Q: The target is Prophage P2a protein 33 from Bacilli, possibly just one domain of it: MRAQKKPVVIEYEVFQDTVTCFNALQDKLRLDPLRVSYHDPDHPILKIETLEGTMTANIGDYIIKGVRGELYPCKPDIFKQTYDLLD

The starting binder is a 118-residue nanobody: EVQLVESGGGLVQAGGSLRLSCAASGFTVSDDNIGWYRQAPGKQRVVVASIFNNGRTYYPDSVKGRFTISRDNAKNTVYLQMNSLKPEDTAVYYCAKADREYYQKFHWGQGTQVTVSS

Folding the sequences together gives this model.
């Protein structure tokens, strides 16, 4: 049996270690920048709670807000393979 | 046990200043990410300042240039210096830390009231 997924528009931000990105994470995704870890100062990471547990985003990863408001990280190559940019 | 206790709130005239303190126990303030939040009546709690374990800070645009977060590692205390206060800054102010093992959980203080009069 086969099915085709309905098209949906999602919101996203690219994780960067900048004030501009932190504002966008808070304002657009409601993701508190306090979740960024600098335990390795050369590799800041963002911790994201998902239904499957806490996931980690690295600099350059896409943070996707799904249609139900769920947040999850996505690698840049996977994002480019699975989404078209609308803006 | 992790505890955070806020103090330093009070009544101040518009244009004035206050310094809030967040005394921490059960953890070392320099090892974790700590933030100040405020909640006005009928509003959601919102972040007003963050300090990260590496010393980096974050401020939303609404308080940038007026509020400063800092820490004193010897006293295991985090501060919020609030300058040029406005009536819109009236709220209960909370400090919080992200749990280092369970980042989805925050540890909250009990809050301190700040009232800014015209």
């Amino acid at each position: 049996m086969r099915a085709q997924k309905k098209p949906v528009v999602i919101e996203y931000e690219v994780f960067q270690d900048t004030v501009t990105c932190f504002n966008a994470l808070q304002d657009k995704l409601r993701l508190d920048p306090l979740r960024v870890s600098y335990h390795d100062p050369d590799h800041p990471i963002l911790k994201i709670e998902t239904l499957e547990g806490t996931m980690t985003a690295n600099i350059g990863d896409y943070i996707i807000k799904g249609v139900r408001g769920e947040l999850y990280p996505c690698k840049p190559d996977i994002f480019k393979q699975t989404y078209d940019l609308l803006d | 046990e992790v505890q955070l206790v806020e103090s330093g709130g009070g009544l101040v005239q518009a244009g004035g200043s206050l310094r809030l303190s967040c005394a921490a126990s059960g953890f070392t303030v320099s090892d974790d990410n700590i933030g100040w939040y405020r909640q006005a009546p009928g509003k959601q709690r919102v972040v007003v300042a963050s300090i990260f374990n590496n010393g980096r800070t974050y401020y939303p645009d609404s308080v940038k240039g007026r509020f400063t977060i800092s820490r004193d590692n010897a006293k295991n205390t985090v501060y919020l210096q609030m300058n040029s206060l406005k009536p819109e800054d009236t709220a209960v102010y909370y400090c919080a830390k992200a749990d280092r093992e369970y980042y989805q959980k925050f540890h909250w203080g009990q809050g301190t009231q700040v009232t800014v009069s015209s």

Where do they meet?

A: Every structure and outcome here is a computed prediction rather than a measurement. The site centres on the target's Pro33 and Leu34, with Phe22 and Tyr38 adding aromatic surface and Asp17, Asp32, Lys47 and Glu49 adding charge. All three of the binder's variable loops (CDRs) take part, along with some framework. Numbering is sequential along each chain, with no antibody scheme, and all replacements are in the binder.

Q: Would Phe52→Val + Tyr103→Trp be predicted to bind less well than the starting design?

A: Yes, far less well. The binder's Phe52, in CDR2, rests against the target's Phe22, Pro33, Leu34 and Tyr38. Its Tyr103, in CDR3, touches target Lys47 and hydrogen-bonds through its backbone to target Arg35. Valine probably covers too little surface, but this candidate has no reliable bound structure, and neither replacement can be blamed alone.

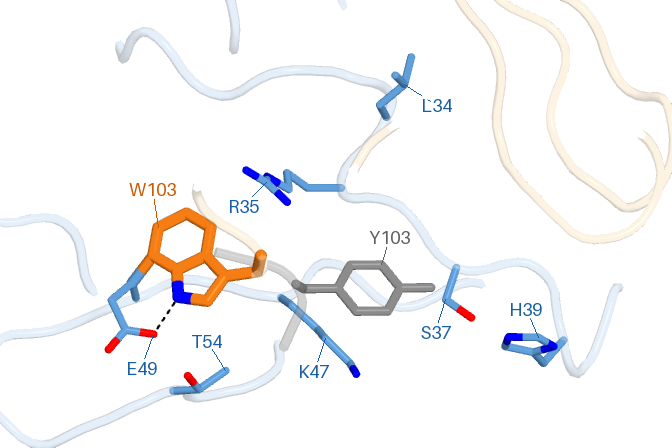
Tyr103→Trp near target Arg35, Lys47 and Glu49, with the old side chain gray, the new one orange and target residues blue. Each close-up shows one of several predicted models, with close polar atoms joined by dashes; the text follows the consensus of the predictions, so the two can differ.

Q: Does Tyr58→Pro + Tyr103→Phe cost any predicted binding?

A: Yes, binding is expected to fall. The binder's Tyr58, in CDR2, lies against target Phe22 and Pro33 and hydrogen-bonds to target Asn23. Proline removes that aromatic side chain and constrains the backbone, while phenylalanine at 103 drops a hydroxyl. The new contacts are uncertain.

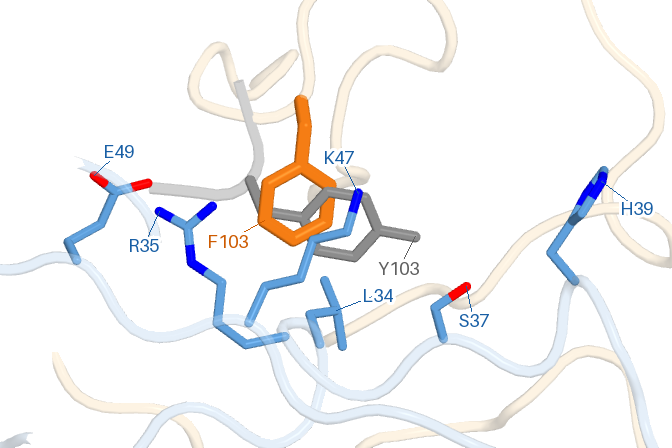
Tyr103→Phe near target Arg35, Lys47 and Glu49.

Q: Is Gly35→Phe + Asn54→Val modelled as worse at binding than the running best?

A: Yes, far worse, with no dependable placement. The binder's Gly35, in CDR1, grazes target Leu34, and its Asn54, in CDR2, leans on target Tyr38. A ring where there was no side chain may crowd the interface, though valine could contribute.

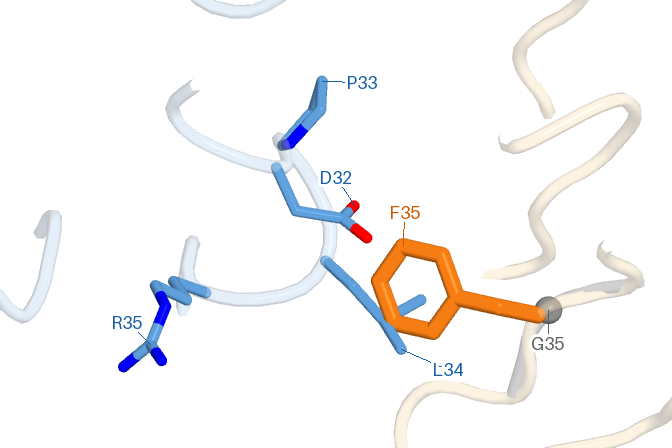
Gly35→Phe, overlaid on the earlier design's pose, near target Asp32, Pro33 and Leu34.

Q: I'm curious whether Ile34→Phe + Gly35→Phe leaves the target bound more firmly.

A: No, much less firmly, by prediction. Both original CDR1 residues only brush the target's Leu34. Two added rings might obstruct the target or distort the loop, but how they would sit is unresolved.

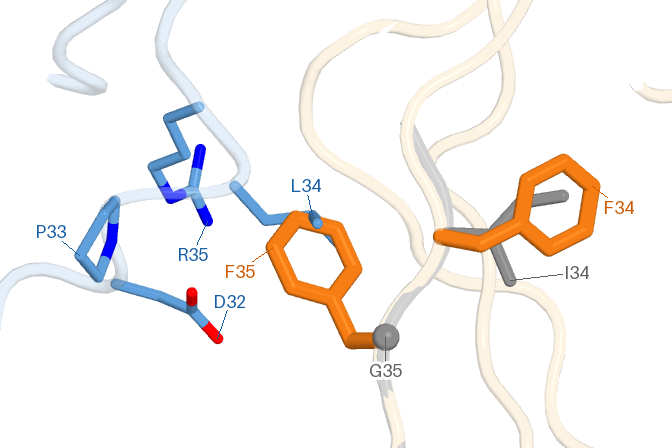
Ile34→Phe + Gly35→Phe, overlaid on the earlier design's pose, near target Pro33 and Leu34.

Q: Would Gly35→Asp + Arg56→Gln be expected to bind less well than the running best?

A: Yes, far less well. The binder's Arg56, in CDR2, forms a salt bridge with target Asp17 and hydrogen-bonds to that residue's backbone and to target Tyr38. Glutamine gives up the positive charge, while aspartate brings a negative one near the target's hydrophobic Leu34. Either could hurt, and no clear complex emerges.

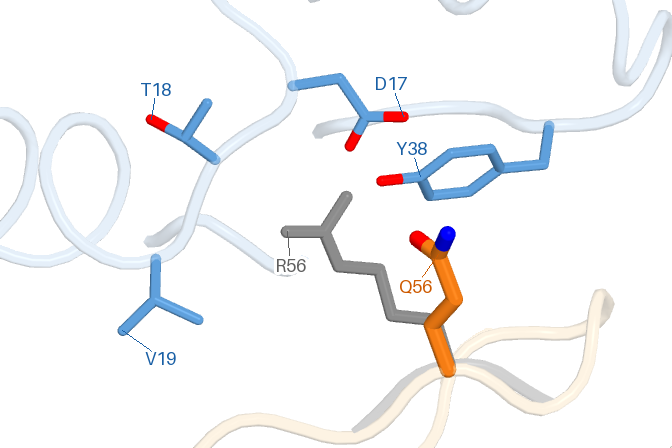
Arg56→Gln, overlaid on the earlier design's pose, near target Asp17 and Tyr38.

Q: Does Arg56→His + Ala98→Ser cost us anything?

A: No, predicted binding roughly holds. Histidine keeps only glancing contact with target Asp17 and Tyr38, and serine, in CDR3, skims the target Leu34 that alanine packed against. These thinner contacts don't explain the tie, which suggests the salt bridge is dispensable. The starting design remains the running best.

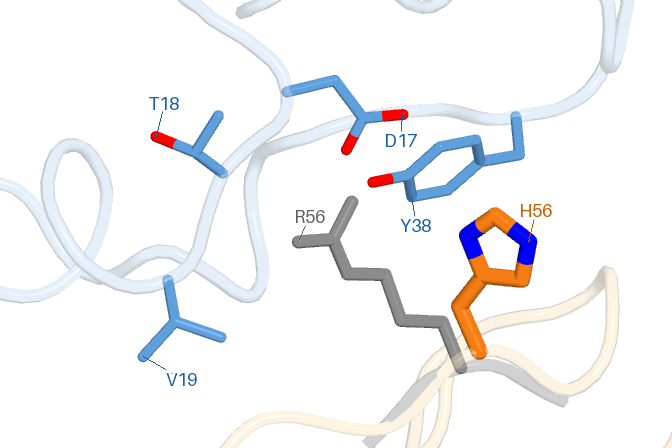
Arg56→His near target Asp17 and Tyr38.

Q: Is Phe52→Leu worse at binding than the running best?

A: Yes, it is predicted to be worse. Leucine is still hydrophobic, so greasiness alone seems insufficient. Its placement is uncertain, but a broad, flat ring probably fits better among the target's Phe22, Pro33, Leu34 and Tyr38.

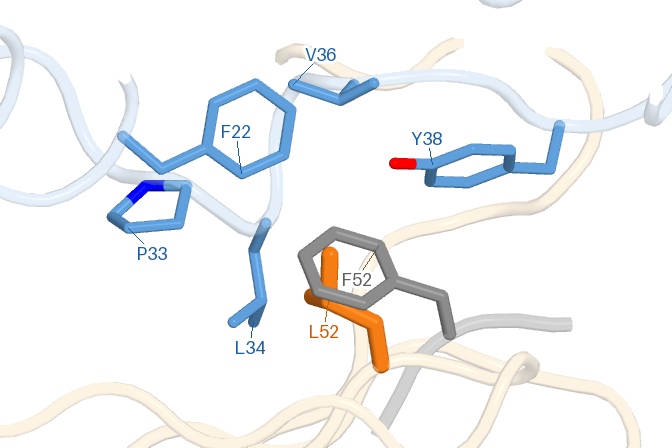
Phe52→Leu among target Phe22, Pro33, Leu34 and Tyr38.

Q: Does Ile34→Met + Asn54→Trp leave the target more firmly bound?

A: No, the computed binding is weaker. The original binder residues touch target Leu34 lightly and rest on target Tyr38, respectively. Tryptophan may be too bulky, or methionine may unsettle CDR1; no trustworthy structure is available to tell.

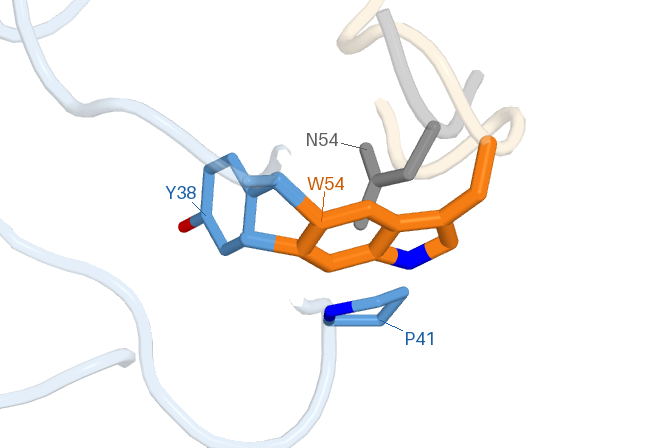
Asn54→Trp near target Tyr38 and Pro41.

Q: Would Gly35→His + Asn53→Gly be predicted to bind less well?

A: Yes, far less well, and without a settled position. The binder's Asn53, in CDR2, has only slight contact with target Tyr38 and His39, though glycine could loosen its loop. Histidine adds bulk near target Leu34. Aromatic, acidic and polar replacements of binder Gly35 all accompany large losses, suggesting a lack of room, although none is tested alone.

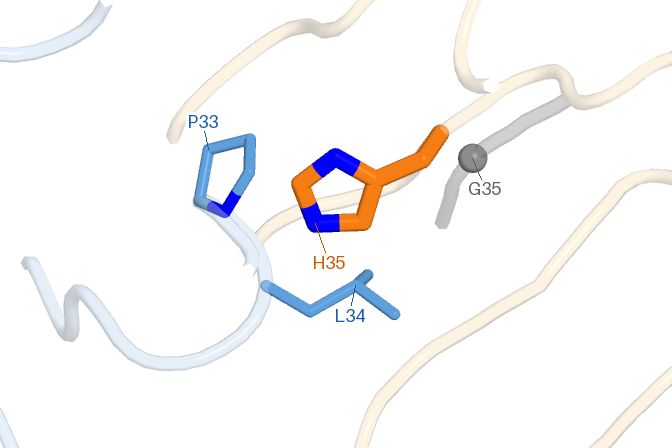
Gly35→His near target Pro33 and Leu34.

Q: Does Asn33→Leu cost anything in binding?

A: Yes, the predicted loss is large. The binder's Asn33, in CDR1, sits against target Leu34 and hydrogen-bonds to the target backbone at Leu34 and Val36. Leucine is similar in size, but its side chain cannot make those bonds. That is the likely cause, though the new arrangement is unclear.

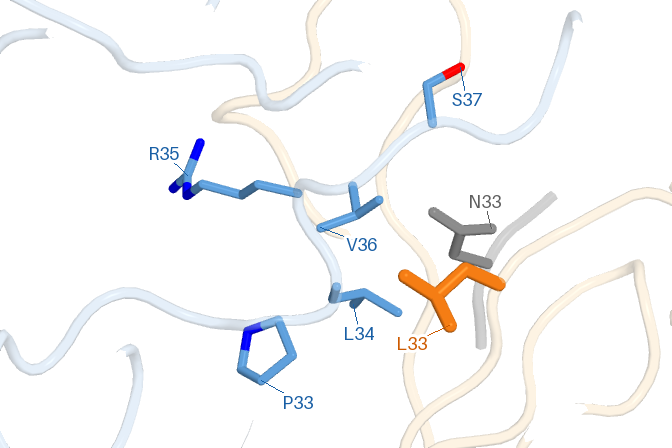
Asn33→Leu near target Leu34, Arg35 and Val36.

Q: Is Tyr58→Val a worse binder than the running best?

A: Yes, worse in the prediction, which cannot place it reliably. Valine lacks both the ring that meets target Phe22 and Pro33 and the hydroxyl suited to target Asn23. This single replacement shows that the tyrosine matters, without separating those roles.

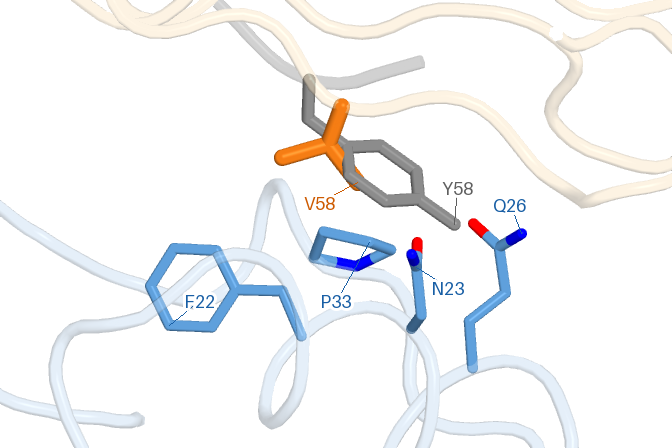
Tyr58→Val near target Phe22, Asn23 and Pro33.

Q: I'm curious whether Phe52→Ala + Phe106→Met holds the target more firmly.

A: No, the expected hold is far weaker, and its geometry is undetermined. The binder's Phe106, in CDR3, lies against target Asp32 and Leu34, so two contacting rings go at once. The loss fits the apparent need for a ring at binder position 52, but methionine's share is unknown.

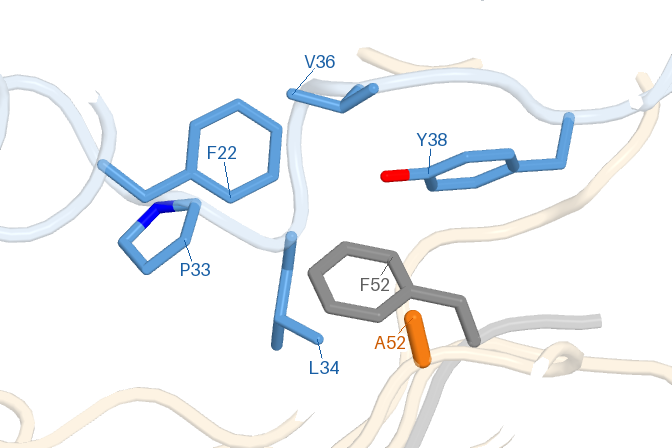
Phe52→Ala among target Phe22, Pro33, Leu34 and Tyr38.

Q: Would Phe106→Tyr bind less well than the running best?

A: No, it is predicted to bind better. The ring stays against target Leu34, and packing against target Asp32 gives way to a hydrogen bond, plausibly because a hydroxyl suits that carboxylate. Elsewhere, binder Asp61 gains a hydrogen bond to target Asn23, while binder Gln104 loses its backbone bond to target Arg35. This candidate becomes the running best.

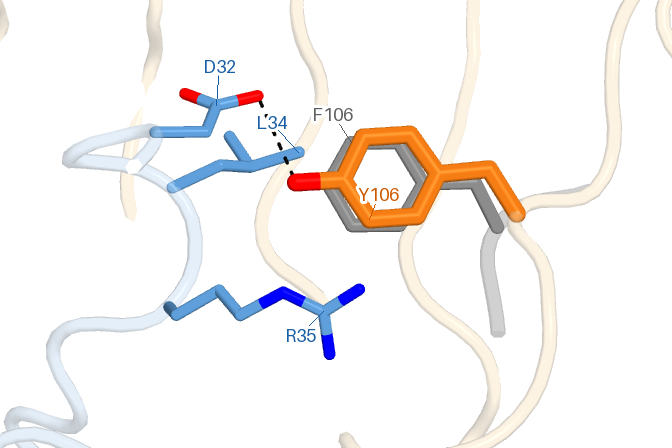
Phe106→Tyr near target Asp32, Leu34 and Arg35.

Q: Does adding Asn33→Val + Tyr102→Trp cost any binding?

A: Yes, a great deal in the prediction, with no credible bound arrangement. The binder's Tyr102, in CDR3, has no consistent target contact to lose. Suspicion therefore falls on valine, which cannot reproduce asparagine's bonds to the target backbone, though tryptophan is not cleared.

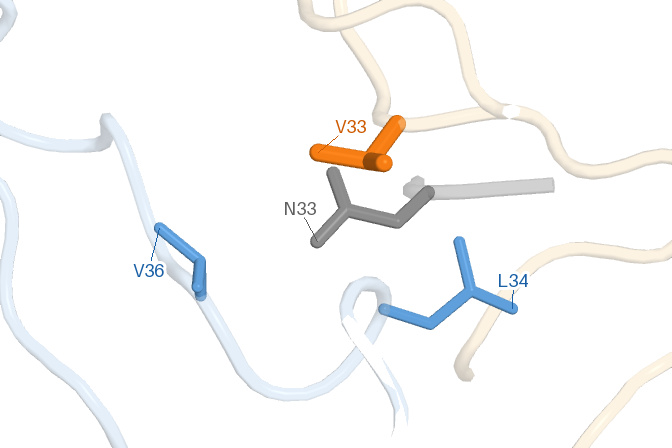
Asn33→Val near target Leu34 and Val36.

Q: Is Asn53→Glu + Arg56→Lys worse at binding than the running best?

A: No, it is modelled as better. Where asparagine hardly reached, the longer glutamate hydrogen-bonds to the target backbone at Tyr38 and His39 and rests against that tyrosine. Lysine preserves the salt bridge to target Asp17 and the hydrogen bond to target Tyr38, but loses contact with target Phe22. Binder Gln44 also gains a hydrogen bond to target Arg30. Glutamate's reach may help, but the gain belongs to the pair, and both carry forward.

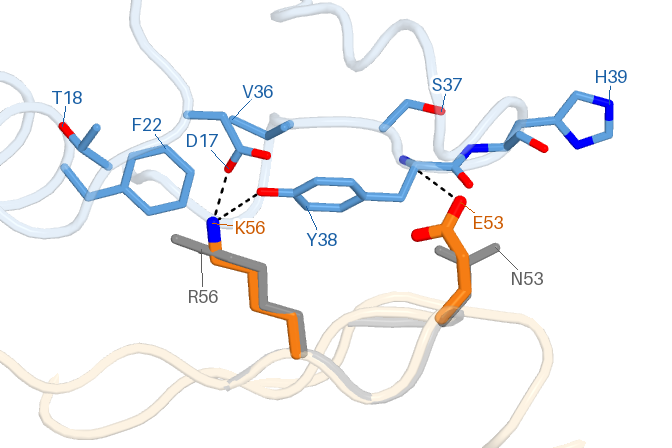
Asn53→Glu + Arg56→Lys near target Asp17, Tyr38 and His39.

Q: Does Lys56→Ile + Tyr58→Gln leave the target bound more firmly?

A: No, far less firmly, as computed. Isoleucine trades lysine's bonds for packing against target Thr18, Val19 and Phe22. Glutamine touches target Phe22 and bonds to its backbone, but abandons target Pro33 and Asn23. Among other shifts, binder Phe52 loses contact with target Tyr38. The new contacts apparently fail to repay these losses.

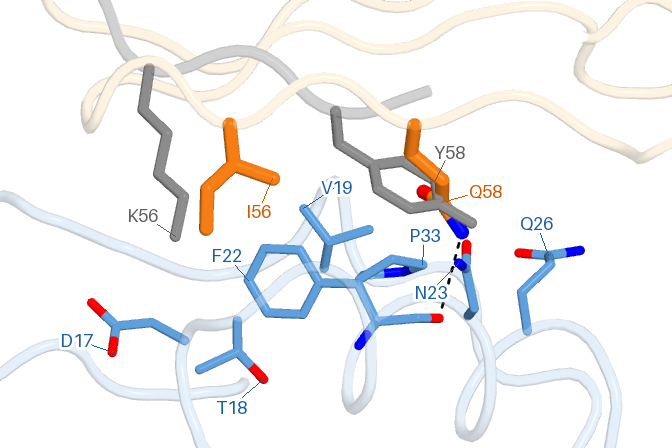
Lys56→Ile + Tyr58→Gln near target Asp17, Val19, Phe22 and Asn23.

Q: Would Ala98→Ile + Gln104→Asn bind less well than the running best?

A: No, better binding is expected. Alanine by now only grazes target Leu34, whereas isoleucine presses against target Leu34 and Arg35, perhaps filling spare room. Asparagine, also in CDR3, keeps glutamine's packing against target Glu49 without its backbone hydrogen bond. Binder Tyr103 gains contact with target Glu49, and binder Tyr106 loses contact with target Leu34. Both replacements join the running best, their effects unseparated.

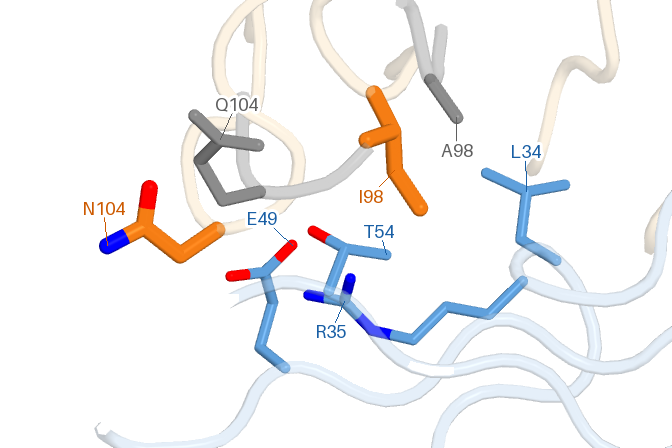
Ala98→Ile + Gln104→Asn near target Leu34, Arg35 and Glu49.

Q: Does Glu53→Met + Tyr103→Thr cost us anything?

A: No, modelled binding is about the same. Methionine makes no lasting contact, giving up glutamate's bonds to target Ser37, Tyr38 and His39. Threonine loses tyrosine's packing and its bond to target Lys47, but keeps the backbone bond to target Arg35 and adds hydrogen bonds to target Glu49 and Thr54. Gains may offset losses. Neither replacement is kept.

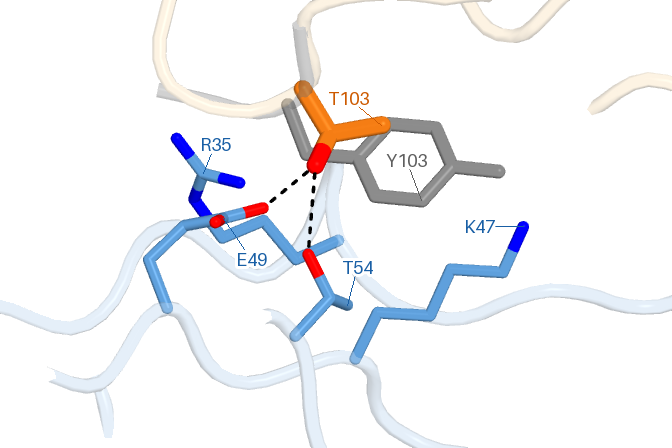
Tyr103→Thr near target Arg35, Lys47, Glu49 and Thr54.

Q: Is Asn33→Ile + Glu53→Thr worse at binding than the running best?

A: Yes, far worse by prediction, with no firm placement. Both original side chains hydrogen-bond to the target backbone. Since the previous candidate tolerates losing the glutamate, another hydrophobic residue at binder position 33 is the likelier cause, although threonine may add to it.

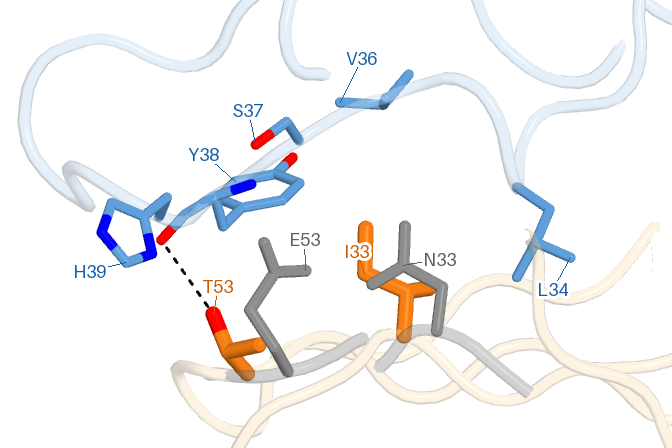
Asn33→Ile + Glu53→Thr near target Leu34, Val36, Tyr38 and His39.

Q: Which design comes out best overall?

A: The one carrying Asn53→Glu + Arg56→Lys + Ala98→Ile + Gln104→Asn + Phe106→Tyr. It is predicted to bind far better than the start, with a confidently modelled interface. Its sequence is: EVQLVESGGGLVQAGGSLRLSCAASGFTVSDDNIGWYRQAPGKQRVVVASIFENGKTYYPDSVKGRFTISRDNAKNTVYLQMNSLKPEDTAVYYCAKIDREYYNKYHWGQGTQVTVSS

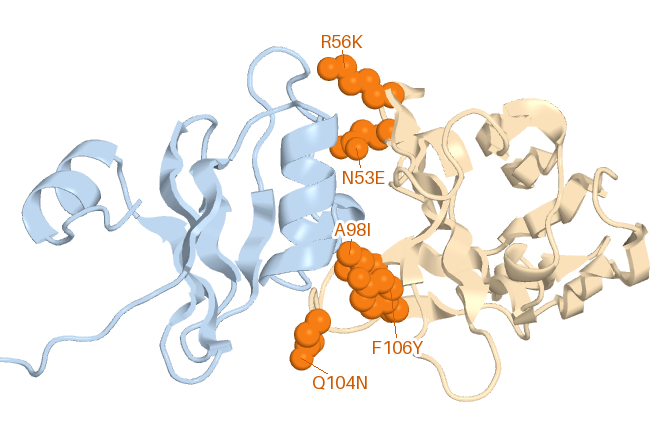
The final complex, with the target pale blue, the binder pale orange and side chains that differ from the start as orange spheres.

Q: What does this target want from a binder?

A: The predictions favor aromatic cover for its hydrophobic patch, together with hydrogen bonds to its exposed backbone. Single replacements give the clearest evidence. They support binder Asn33 for the target backbone at Leu34 and Val36, binder Phe52 and Tyr58 over target Phe22 and Pro33, and binder Tyr106 for a hydrogen bond to target Asp32.

Paired replacements lend less direct support to binder Glu53 beside the target backbone at Tyr38 and His39, together with binder Lys56 facing target Asp17. They likewise support binder Ile98 against target Leu34 and Arg35, together with binder Asn104 at target Glu49. Binder positions 53, 56, 98 and 103 accept other side chains in some combinations.

The predictions favor keeping glycine at binder position 35, though that evidence also comes only from pairs. They weigh most clearly against a hydrophobic side chain in place of the binder's Asn33, and against removing its aromatic rings at 52 and 58.